# Antibody substitutions at the surface of a bacterial Big-1 domain

The target is a bacterial Big-1 domain-containing protein, or possibly one domain of it: MVTVKVVWRDTGKPVKGSRVAIGFDGFTRGVTDSEYTDEDGEAHFDAEPGTGEVYVDGSTKHRGRISGRIVVYI

The starting binder is an antibody Fv with a heavy and a light variable domain: VH: QVQLRESGPGLVKPSQTLSLTCTVSGDSVTNEDYNWNWIRQRPGRGLEWIGYIFARGRAVYNPSLRSRIAISLETAKNQLSLRLSSVSAADTAIYYCARDTDVQDGERDKRYIDFWGQGTLVTVSS VL: DIQMTQSPSSLSASVGDRVTITCRASHNINSKLNWYQQKPGKAPKLLIYAASTLQSGVPSRFSGSGSRTDFTLTISSLQPEDFAAYYCQQAFDLFFTFGQGTRLEIK

Predicted structure:
Amino acid sequence: MVTVKVVWRDTGKPVKGSRVAIGFDGFTRGVTDSEYTDEDGEAHFDAEPGTGEVYVDGSTKHRGRISGRIVVYI
Amino acid sequence: QVQLRESGPGLVKPSQTLSLTCTVSGDSVTNEDYNWNWIRQRPGRGLEWIGYIFARGRAVYNPSLRSRIAISLETAKNQLSLRLSSVSAADTAIYYCARDTDVQDGERDKRYIDFWGQGTLVTVSS
Amino acid sequence: DIQMTQSPSSLSASVGDRVTITCRASHNINSKLNWYQQKPGKAPKLLIYAASTLQSGVPSRFSGSGSRTDFTLTISSLQPEDFAAYYCQQAFDLFFTFGQGTRLEIK
Repeated sequence: MVTVKVVWRDTGKPVKGSRVAIGFDGFTRGVTDSEYTDEDGEAHFDAEPGTGEVYVDGSTKHRGRISGRIVVYI
Repeated sequence: QVQLRESGPGLVKPSQTLSLTCTVSGDSVTNEDYNWNWIRQRPGRGLEWIGYIFARGRAVYNPSLRSRIAISLETAKNQLSLRLSSVSAADTAIYYCARDTDVQDGERDKRYIDFWGQGTLVTVSS
Repeated sequence: DIQMTQSPSSLSASVGDRVTITCRASHNINSKLNWYQQKPGKAPKLLIYAASTLQSGVPSRFSGSGSRTDFTLTISSLQPEDFAAYYCQQAFDLFFTFGQGTRLEIK
């Protein structure tokens, strides 16, 4: 399971309502479905850990290892 | 100036795979400022986004078609491709390739499709 | 998925008229809304991006406004060459969606 937490860069507060998707390296079907962030700024994915990219609102916000819980800033 | 041109068979039989190529000139398909899209328009209908591919080769697909789509880059020929499997009459459309400019500038991130190919008609018929 | 609904589906207007076309998103898309023009038999062409920024080479009679969910394309004085279909498109999500289109006909 992978959780992406989205926070505002200037305040560190969670961002509700962002669209999050993950693109894992070496896998065939492009990216995951988009998930909205909840009240805690979190989006949850039923996915195996791996390397790749995290996209928030259509923009790449993380490149590298994707496992457990990842915090990204906008 | 960037130019895009679609090519491929104009007629495809039901249940076969539709294959199209887009040749890009005036820009590199590996330039990370840009992403490369496929969009189609069924007769008398509006625009339907099929998917795009990032310059680094990761594709993003319309969820409603995702199981049937493959988009890839052929960087040596400066081309992108579309494969759409198991076609039916509902896949008859004009197919466009198009460039989107991807501005990643913090809070001012934006994307917009600024150049389109001329389109190619693909008919799915027995 | 973020759905984009345009109004009206079609309209007729005279040269010189002020025309407005609206686009409504099912979710907040901030200002990440683009407008395209498609003349009969031609590929689409970008008019406006980021809700209100006019693309280079597009006549100043075109303008865009709105944010969040409600957006408007305005043609301040309709010209004969503006007879076309118009589409909005959101680029907020990784998965793009277009509105169903608005067909503008000249009376």

The site is a face of β-strands and neighbouring loops. It offers the target's V31 and Y55 for packing, surrounded by charged residues such as R19, D25, E53, K61 and R63. The antibody meets it mainly through CDR-H2, CDR-H3 and CDR-L3. Binder residues are labelled heavy or light and numbered sequentially along each chain.

Every structure and binding outcome here is computed rather than measured. Each candidate is built on, and compared with, the best design so far, called the reference.

## CDR-L3 and the charged heavy-chain contacts

We begin with light F92I. The phenylalanine lies against target R19 and D57, and its backbone hydrogen-bonds to that of target G58. In summary, the prediction is a setback. The candidate has no reliable pose, so we can only suppose that a β-branched side chain replaces the flat ring poorly.

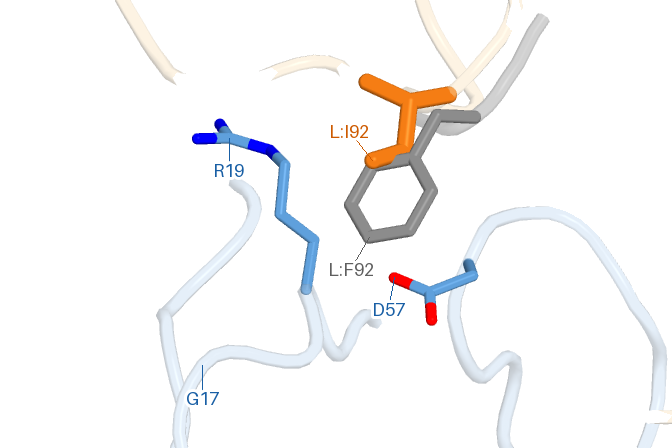
Light F92I near target G17, R19 and D57, with the old side chain in gray, the new one in orange and target residues in blue. In every panel, a dashed line is a polar contact in that particular model; the text goes by what most predictions agree on, which may be fewer bonds.

Heavy D109N changes an aspartate that touches and hydrogen-bonds to target S59 and forms a salt bridge with target K61. Predicted affinity stays about level with the reference, which is retained. Asparagine keeps the S59 contacts and hydrogen-bonds to K61, while heavy R58 loses its packing on target V31. A neutral polar partner seems sufficient for this lysine.

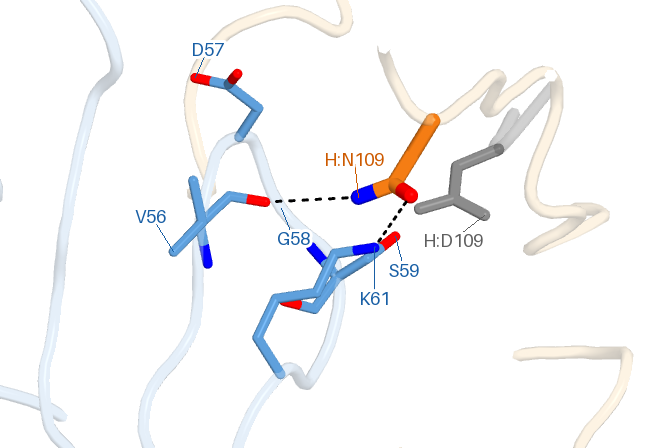
Heavy D109N beside the target stretch from V56 to S59, and K61.

Light F95P replaces a ring resting on target V31 and D33. The variant is expected to keep roughly the same affinity, and the reference stands. Proline makes no consistent target contact, and the antibody adopts a different pose. The ring may contribute little, but the changed pose makes this a weak test.

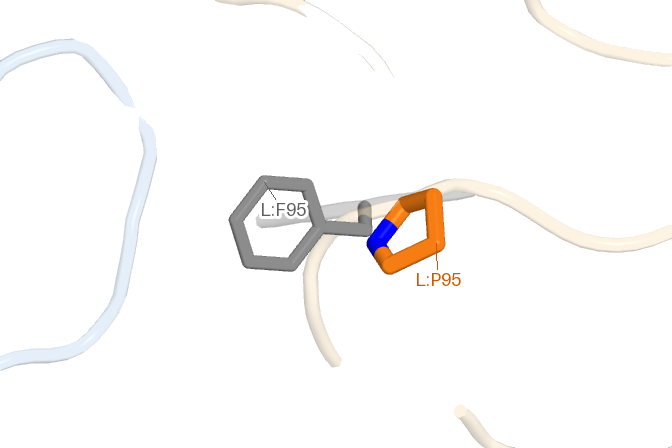
Light F95P, with the old binder laid onto the new pose and no target residue close enough to draw.

Light F95Y adds a hydroxyl to that same ring against target V31 and D33. This candidate is predicted to associate less readily than the reference. No dependable pose emerges; perhaps the longer, rigid side chain cannot place its hydroxyl usefully.

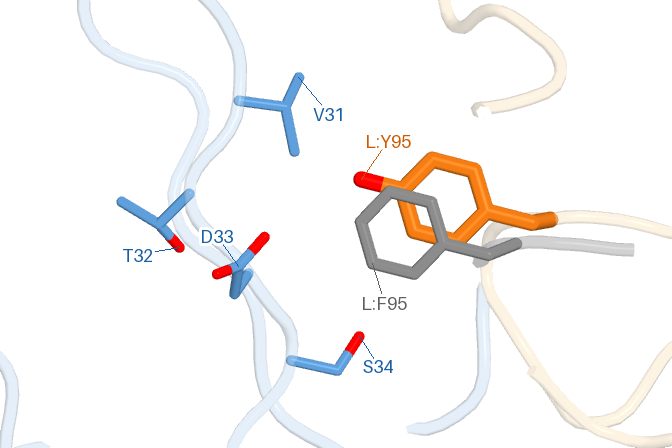
Light F95Y near target V31, T32, D33 and S34.

Heavy R58A shortens an arginine that forms salt bridges with target D25 and E53 and hydrogen-bonds to target Y55 and the backbone of G23 and F24. It also packs against target G23, V31 and Y55, and sits near the like-charged R63. The computed result is weaker binding. The pose becomes uncertain, plausibly because alanine can supply none of this polar network.

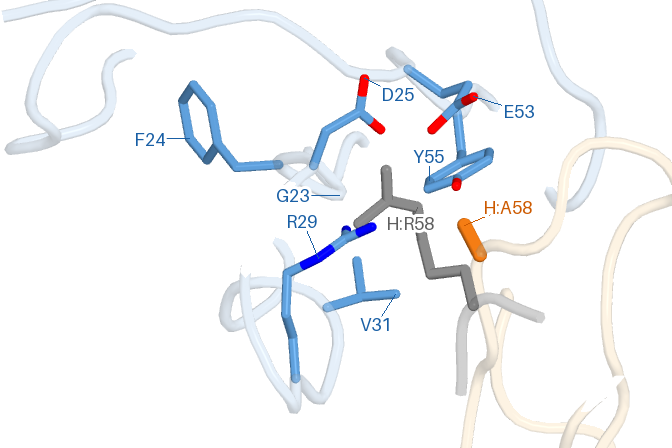
Heavy R58A among target G23, F24, D25, V31, E53 and Y55.

## Around target D57, K61 and S34

Light A91S alters a residue that only grazes target D57. In summary, this is a predicted improvement, and the candidate becomes the reference. Serine is just as peripheral, but light K32 gains a hydrogen bond to the D57 backbone, and heavy R58 is no longer close to target R63. The benefit is probably indirect, perhaps through a small adjustment of the loops.

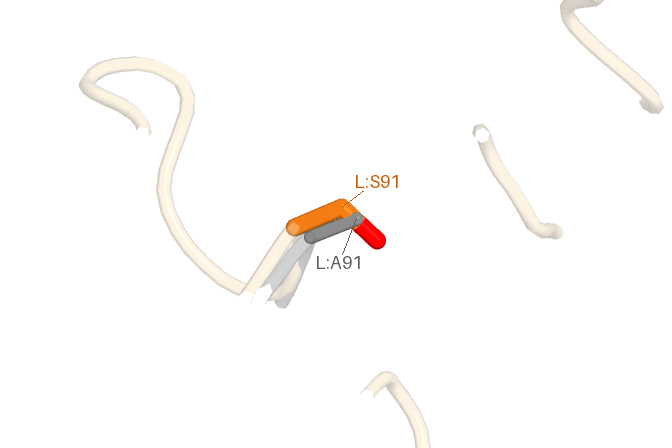
Light A91S, with no target residue close enough to draw.

Heavy D109K reverses the charge of the aspartate that engages target S59 and K61. Predicted affinity sinks far below the reference, and no trustworthy pose is found. Since asparagine is tolerated here, the likely trouble is a long, positive side chain facing K61, more than the loss of negative charge.

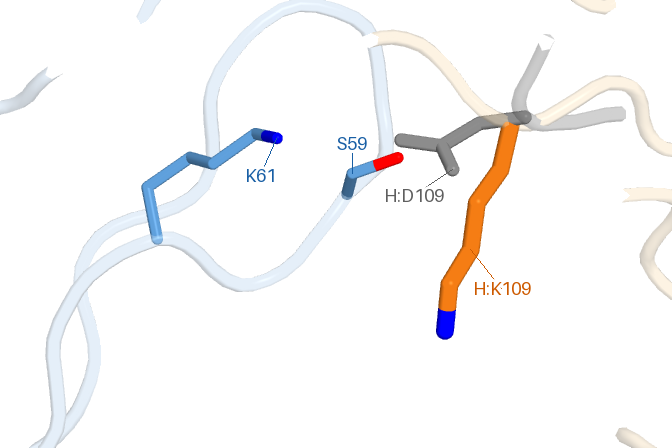
Heavy D109K beside target S59 and K61.

Light F95R replaces the ring that, in the current reference, packs against target V31, D33 and S34. The variant is predicted to gain a great deal of affinity and becomes the reference, retaining light A91S. Arginine hydrogen-bonds to target S34 and the backbone of V31 and T32. Elsewhere, the heavy G106 backbone bonds to target K61, and light K32 packs against target D57. A flexible hydrogen-bond donor can apparently reach loop atoms that phenylalanine, proline and tyrosine leave unused.

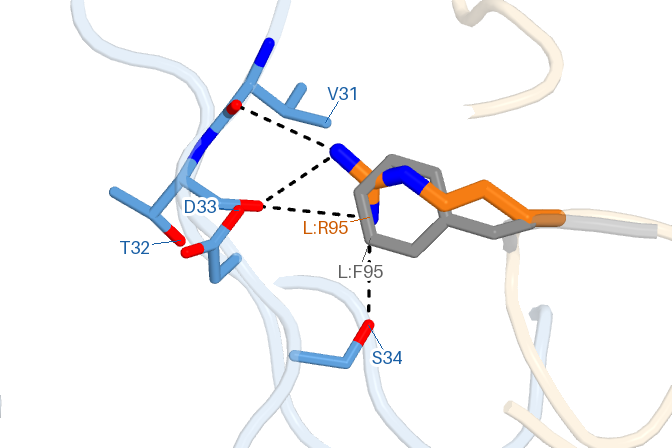
Light F95R alongside target V31, T32, D33 and S34.

Light D93A removes a carboxylate that forms a salt bridge with target R19 and hydrogen-bonds to target S34; the residue also packs against R19. The candidate is modelled to associate far less readily than the reference. Alanine keeps only the packing. Heavy R111 gains a bond to the target G58 backbone, but heavy G106, light H27 and light R95 lose contacts with target K61, Y36 and V31, respectively. The aspartate seems to help seat the wider interface.

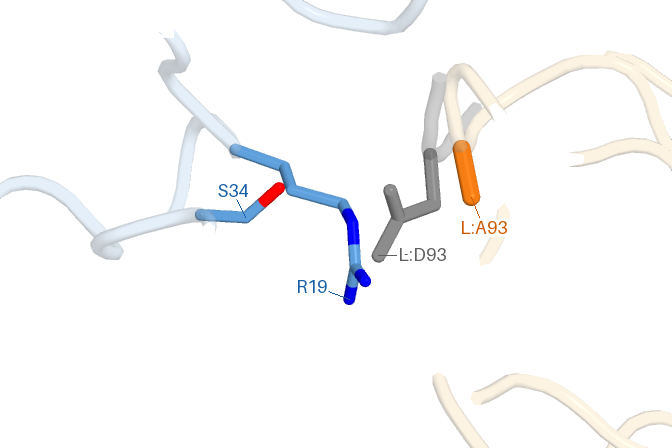
Light D93A facing target R19 and S34.

## The heavy-chain loops

Heavy R56T replaces an arginine that forms a salt bridge with target E53 and packs against target R63 despite their like charge. Computed binding is much weaker, with no settled pose. Threonine presumably lacks the reach and charge to serve this spot.

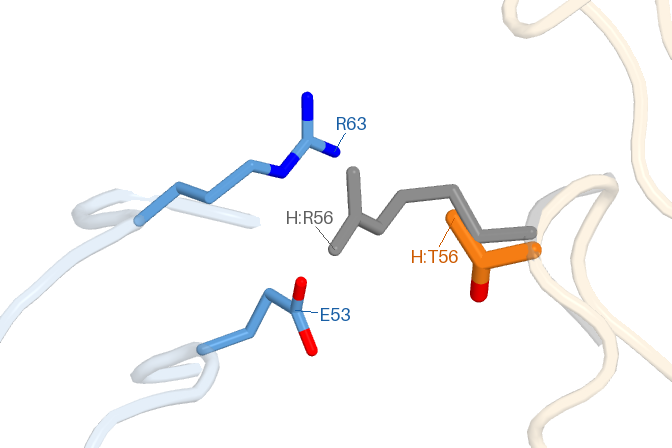
Heavy R56T near target E53 and R63, with the variant laid onto the earlier design's pose.

Heavy E32D shortens a glutamate that forms a salt bridge with target R63. In summary, the predicted change is neutral, and the glutamate stays. Aspartate makes no lasting target contact, suggesting that this salt bridge contributes little.

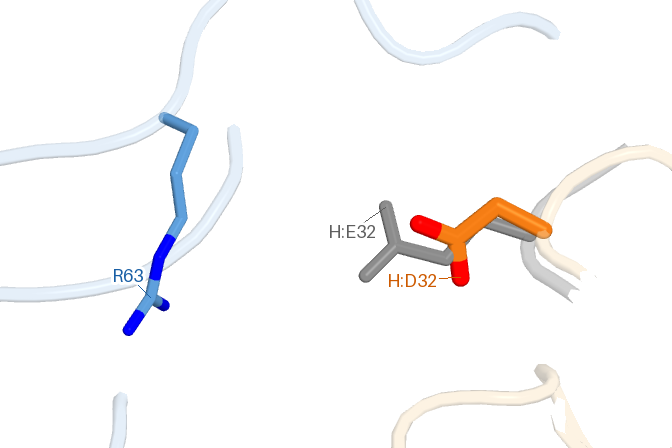
Heavy E32D near target R63.

Heavy R56N puts an amide in place of the arginine that meets target E53 and R63. Predicted affinity falls far below the reference. Asparagine hydrogen-bonds to E53 but gives up the salt bridge and the R63 packing. Heavy R111 reaches the target G58 backbone, while the bonds from heavy G106 to target K61 and from light R95 to target V31 disappear. Taken with threonine, this suggests that a short polar residue cannot stand in for arginine.

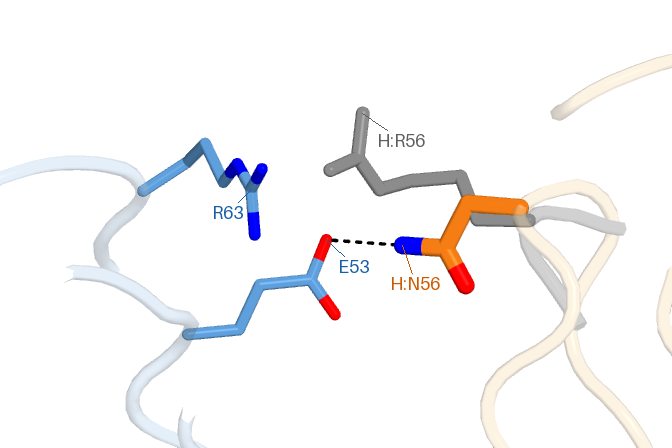
Heavy R56N near target E53 and R63.

Heavy A59W enlarges a residue that only brushes target R29, G30 and V31. The variant is expected to lose affinity. Tryptophan packs against R29 and G30 and makes a backbone hydrogen bond with R29, and heavy R58 gains contacts with G30. However, light R95 loses its bonds to target V31, T32 and S34. The new contacts appear to come at the expense of more valuable ones along the same loop.

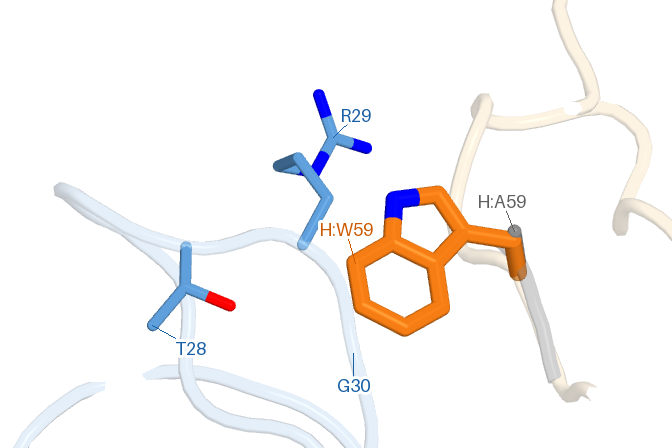
Heavy A59W beside target T28, R29 and G30.

Heavy F54Y adds a hydroxyl to the ring that packs against target Y55. This candidate is predicted to associate far less readily than the reference. Without a credible pose, there are no contacts to explain why, and the result speaks only for this sequence background.

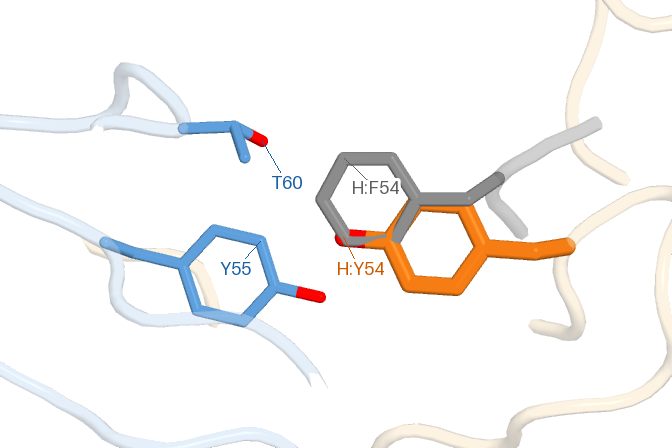
Heavy F54Y near target Y55 and T60.

Heavy G106A adds a methyl group where the backbone hydrogen-bonds to target K61. Computed binding is essentially unaltered, and glycine is kept. Alanine loses that bond and only skims target R9, so the bond is probably dispensable.

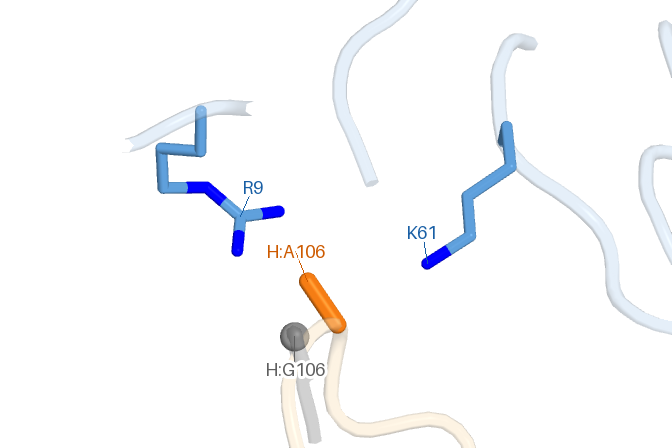
Heavy G106A near target R9 and K61.

## The patch around target Y55 and G58

Light L94I moves the branch point of a side chain packed against target V31, Y55 and G58. In summary, the prediction is an improvement, and this candidate becomes the reference. Isoleucine keeps Y55 and G58 and trades V31 for target A21. Heavy R58 stops packing against Y55, and light K32 against target D57. The gain may reflect a better shape fit to the strand surface, as there is no net growth in contacts.

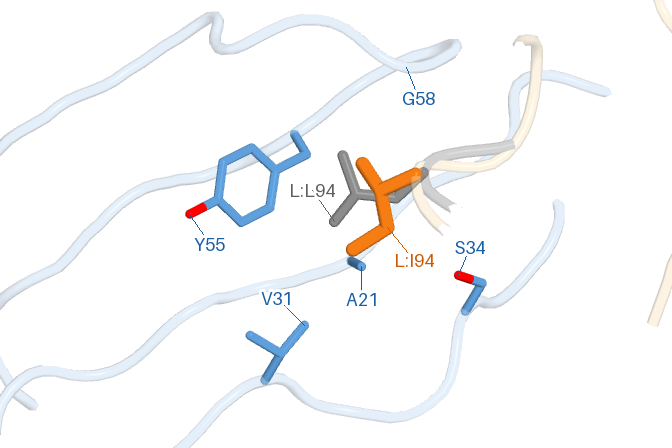
Light L94I among target A21, V31, S34, Y55 and G58.

Light F92Q replaces the ring that lies against target R19 and D57, at the position whose backbone bonds to target G58. Predicted affinity drops below the reference. Glutamine preserves these contacts and adds a hydrogen bond to D57, and light K32 bonds to the D57 backbone. The contacts alone do not explain the loss, but together with the isoleucine result it suggests that a broad aromatic face matters here.

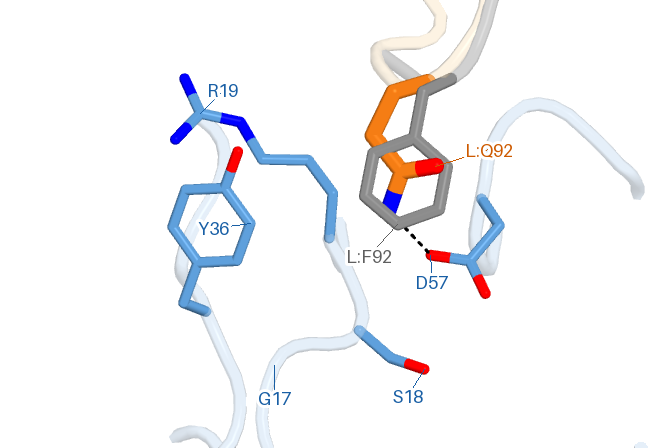
Light F92Q near target G17, S18, R19, Y36 and D57.

Heavy F54Y, at the ring packed against target Y55, is now tested with light I94 present. The variant is predicted to keep about the same affinity, so the reference is unchanged. Tyrosine still packs against Y55, light H27 gains a hydrogen bond to target Y36, and light K32 touches target D57 and bonds to its backbone. The two tests differ only by light L94I, and both light 94 and heavy 54 touch Y55. Their fit may be coupled, although the earlier, uncertain pose prevents a firm conclusion.

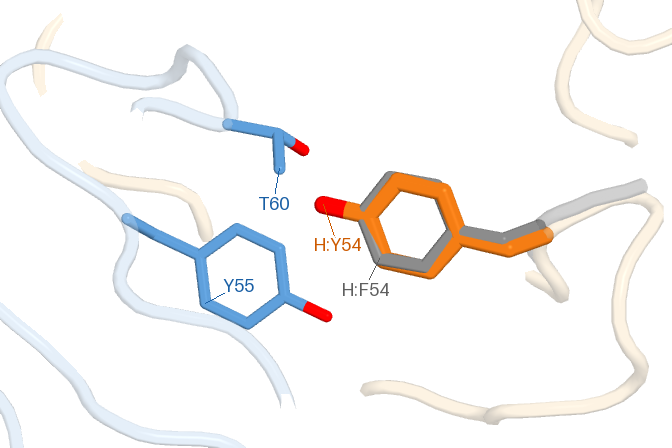
Heavy F54Y near target Y55 and T60, in the light I94 background.

## What this target wants from a binder

The best design carries light A91S+L94I+F95R and the original heavy chain. It has a confidently modelled interface and is predicted to bind far better than the starting antibody.

Its sequence is: VH: QVQLRESGPGLVKPSQTLSLTCTVSGDSVTNEDYNWNWIRQRPGRGLEWIGYIFARGRAVYNPSLRSRIAISLETAKNQLSLRLSSVSAADTAIYYCARDTDVQDGERDKRYIDFWGQGTLVTVSS VL: DIQMTQSPSSLSASVGDRVTITCRASHNINSKLNWYQQKPGKAPKLLIYAASTLQSGVPSRFSGSGSRTDFTLTISSLQPEDFAAYYCQQSFDIRFTFGQGTRLEIK

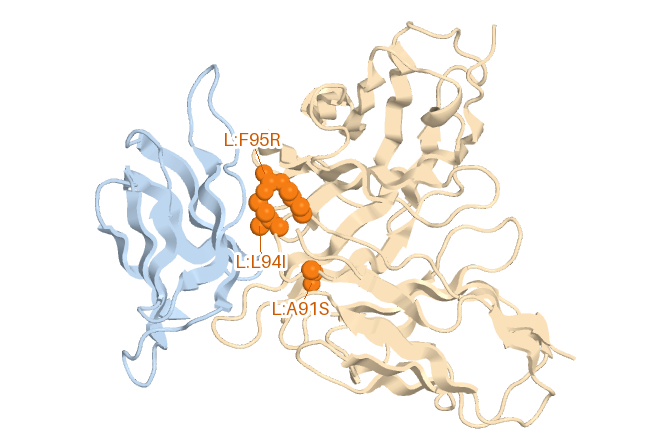
The final complex, with the target in pale blue, the binder in pale orange and the side chains that differ from the start as orange spheres.

The predictions favor a hydrophobic centre surrounded by well-placed polar groups. In the light chain, that means an aromatic ring at 92 against target R19 and D57, aspartate at 93 for R19 and S34, and isoleucine at 94 over A21, Y55 and G58. The largest predicted gain comes from arginine at light 95, bonding to target S34 and the nearby loop backbone. Serine at light 91 appears to help indirectly.

In the heavy chain, they favor arginine at 58 for target D25, E53 and the G23–F24 backbone. Arginine is also preferred at heavy 56, although in the final model it packs against target R63 without the earlier E53 salt bridge. Phenylalanine is the safer ring at heavy 54, and either aspartate or asparagine suits heavy 109. Heavy 32 and 106 tolerate the conservative substitutions tested.

The predictions argue against shortening either CDR-H2 arginine, removing the light 93 carboxylate, replacing the light 92 ring, facing target K61 with a lysine, or adding bulk at heavy 59 that disrupts the light R95 hydrogen bonds.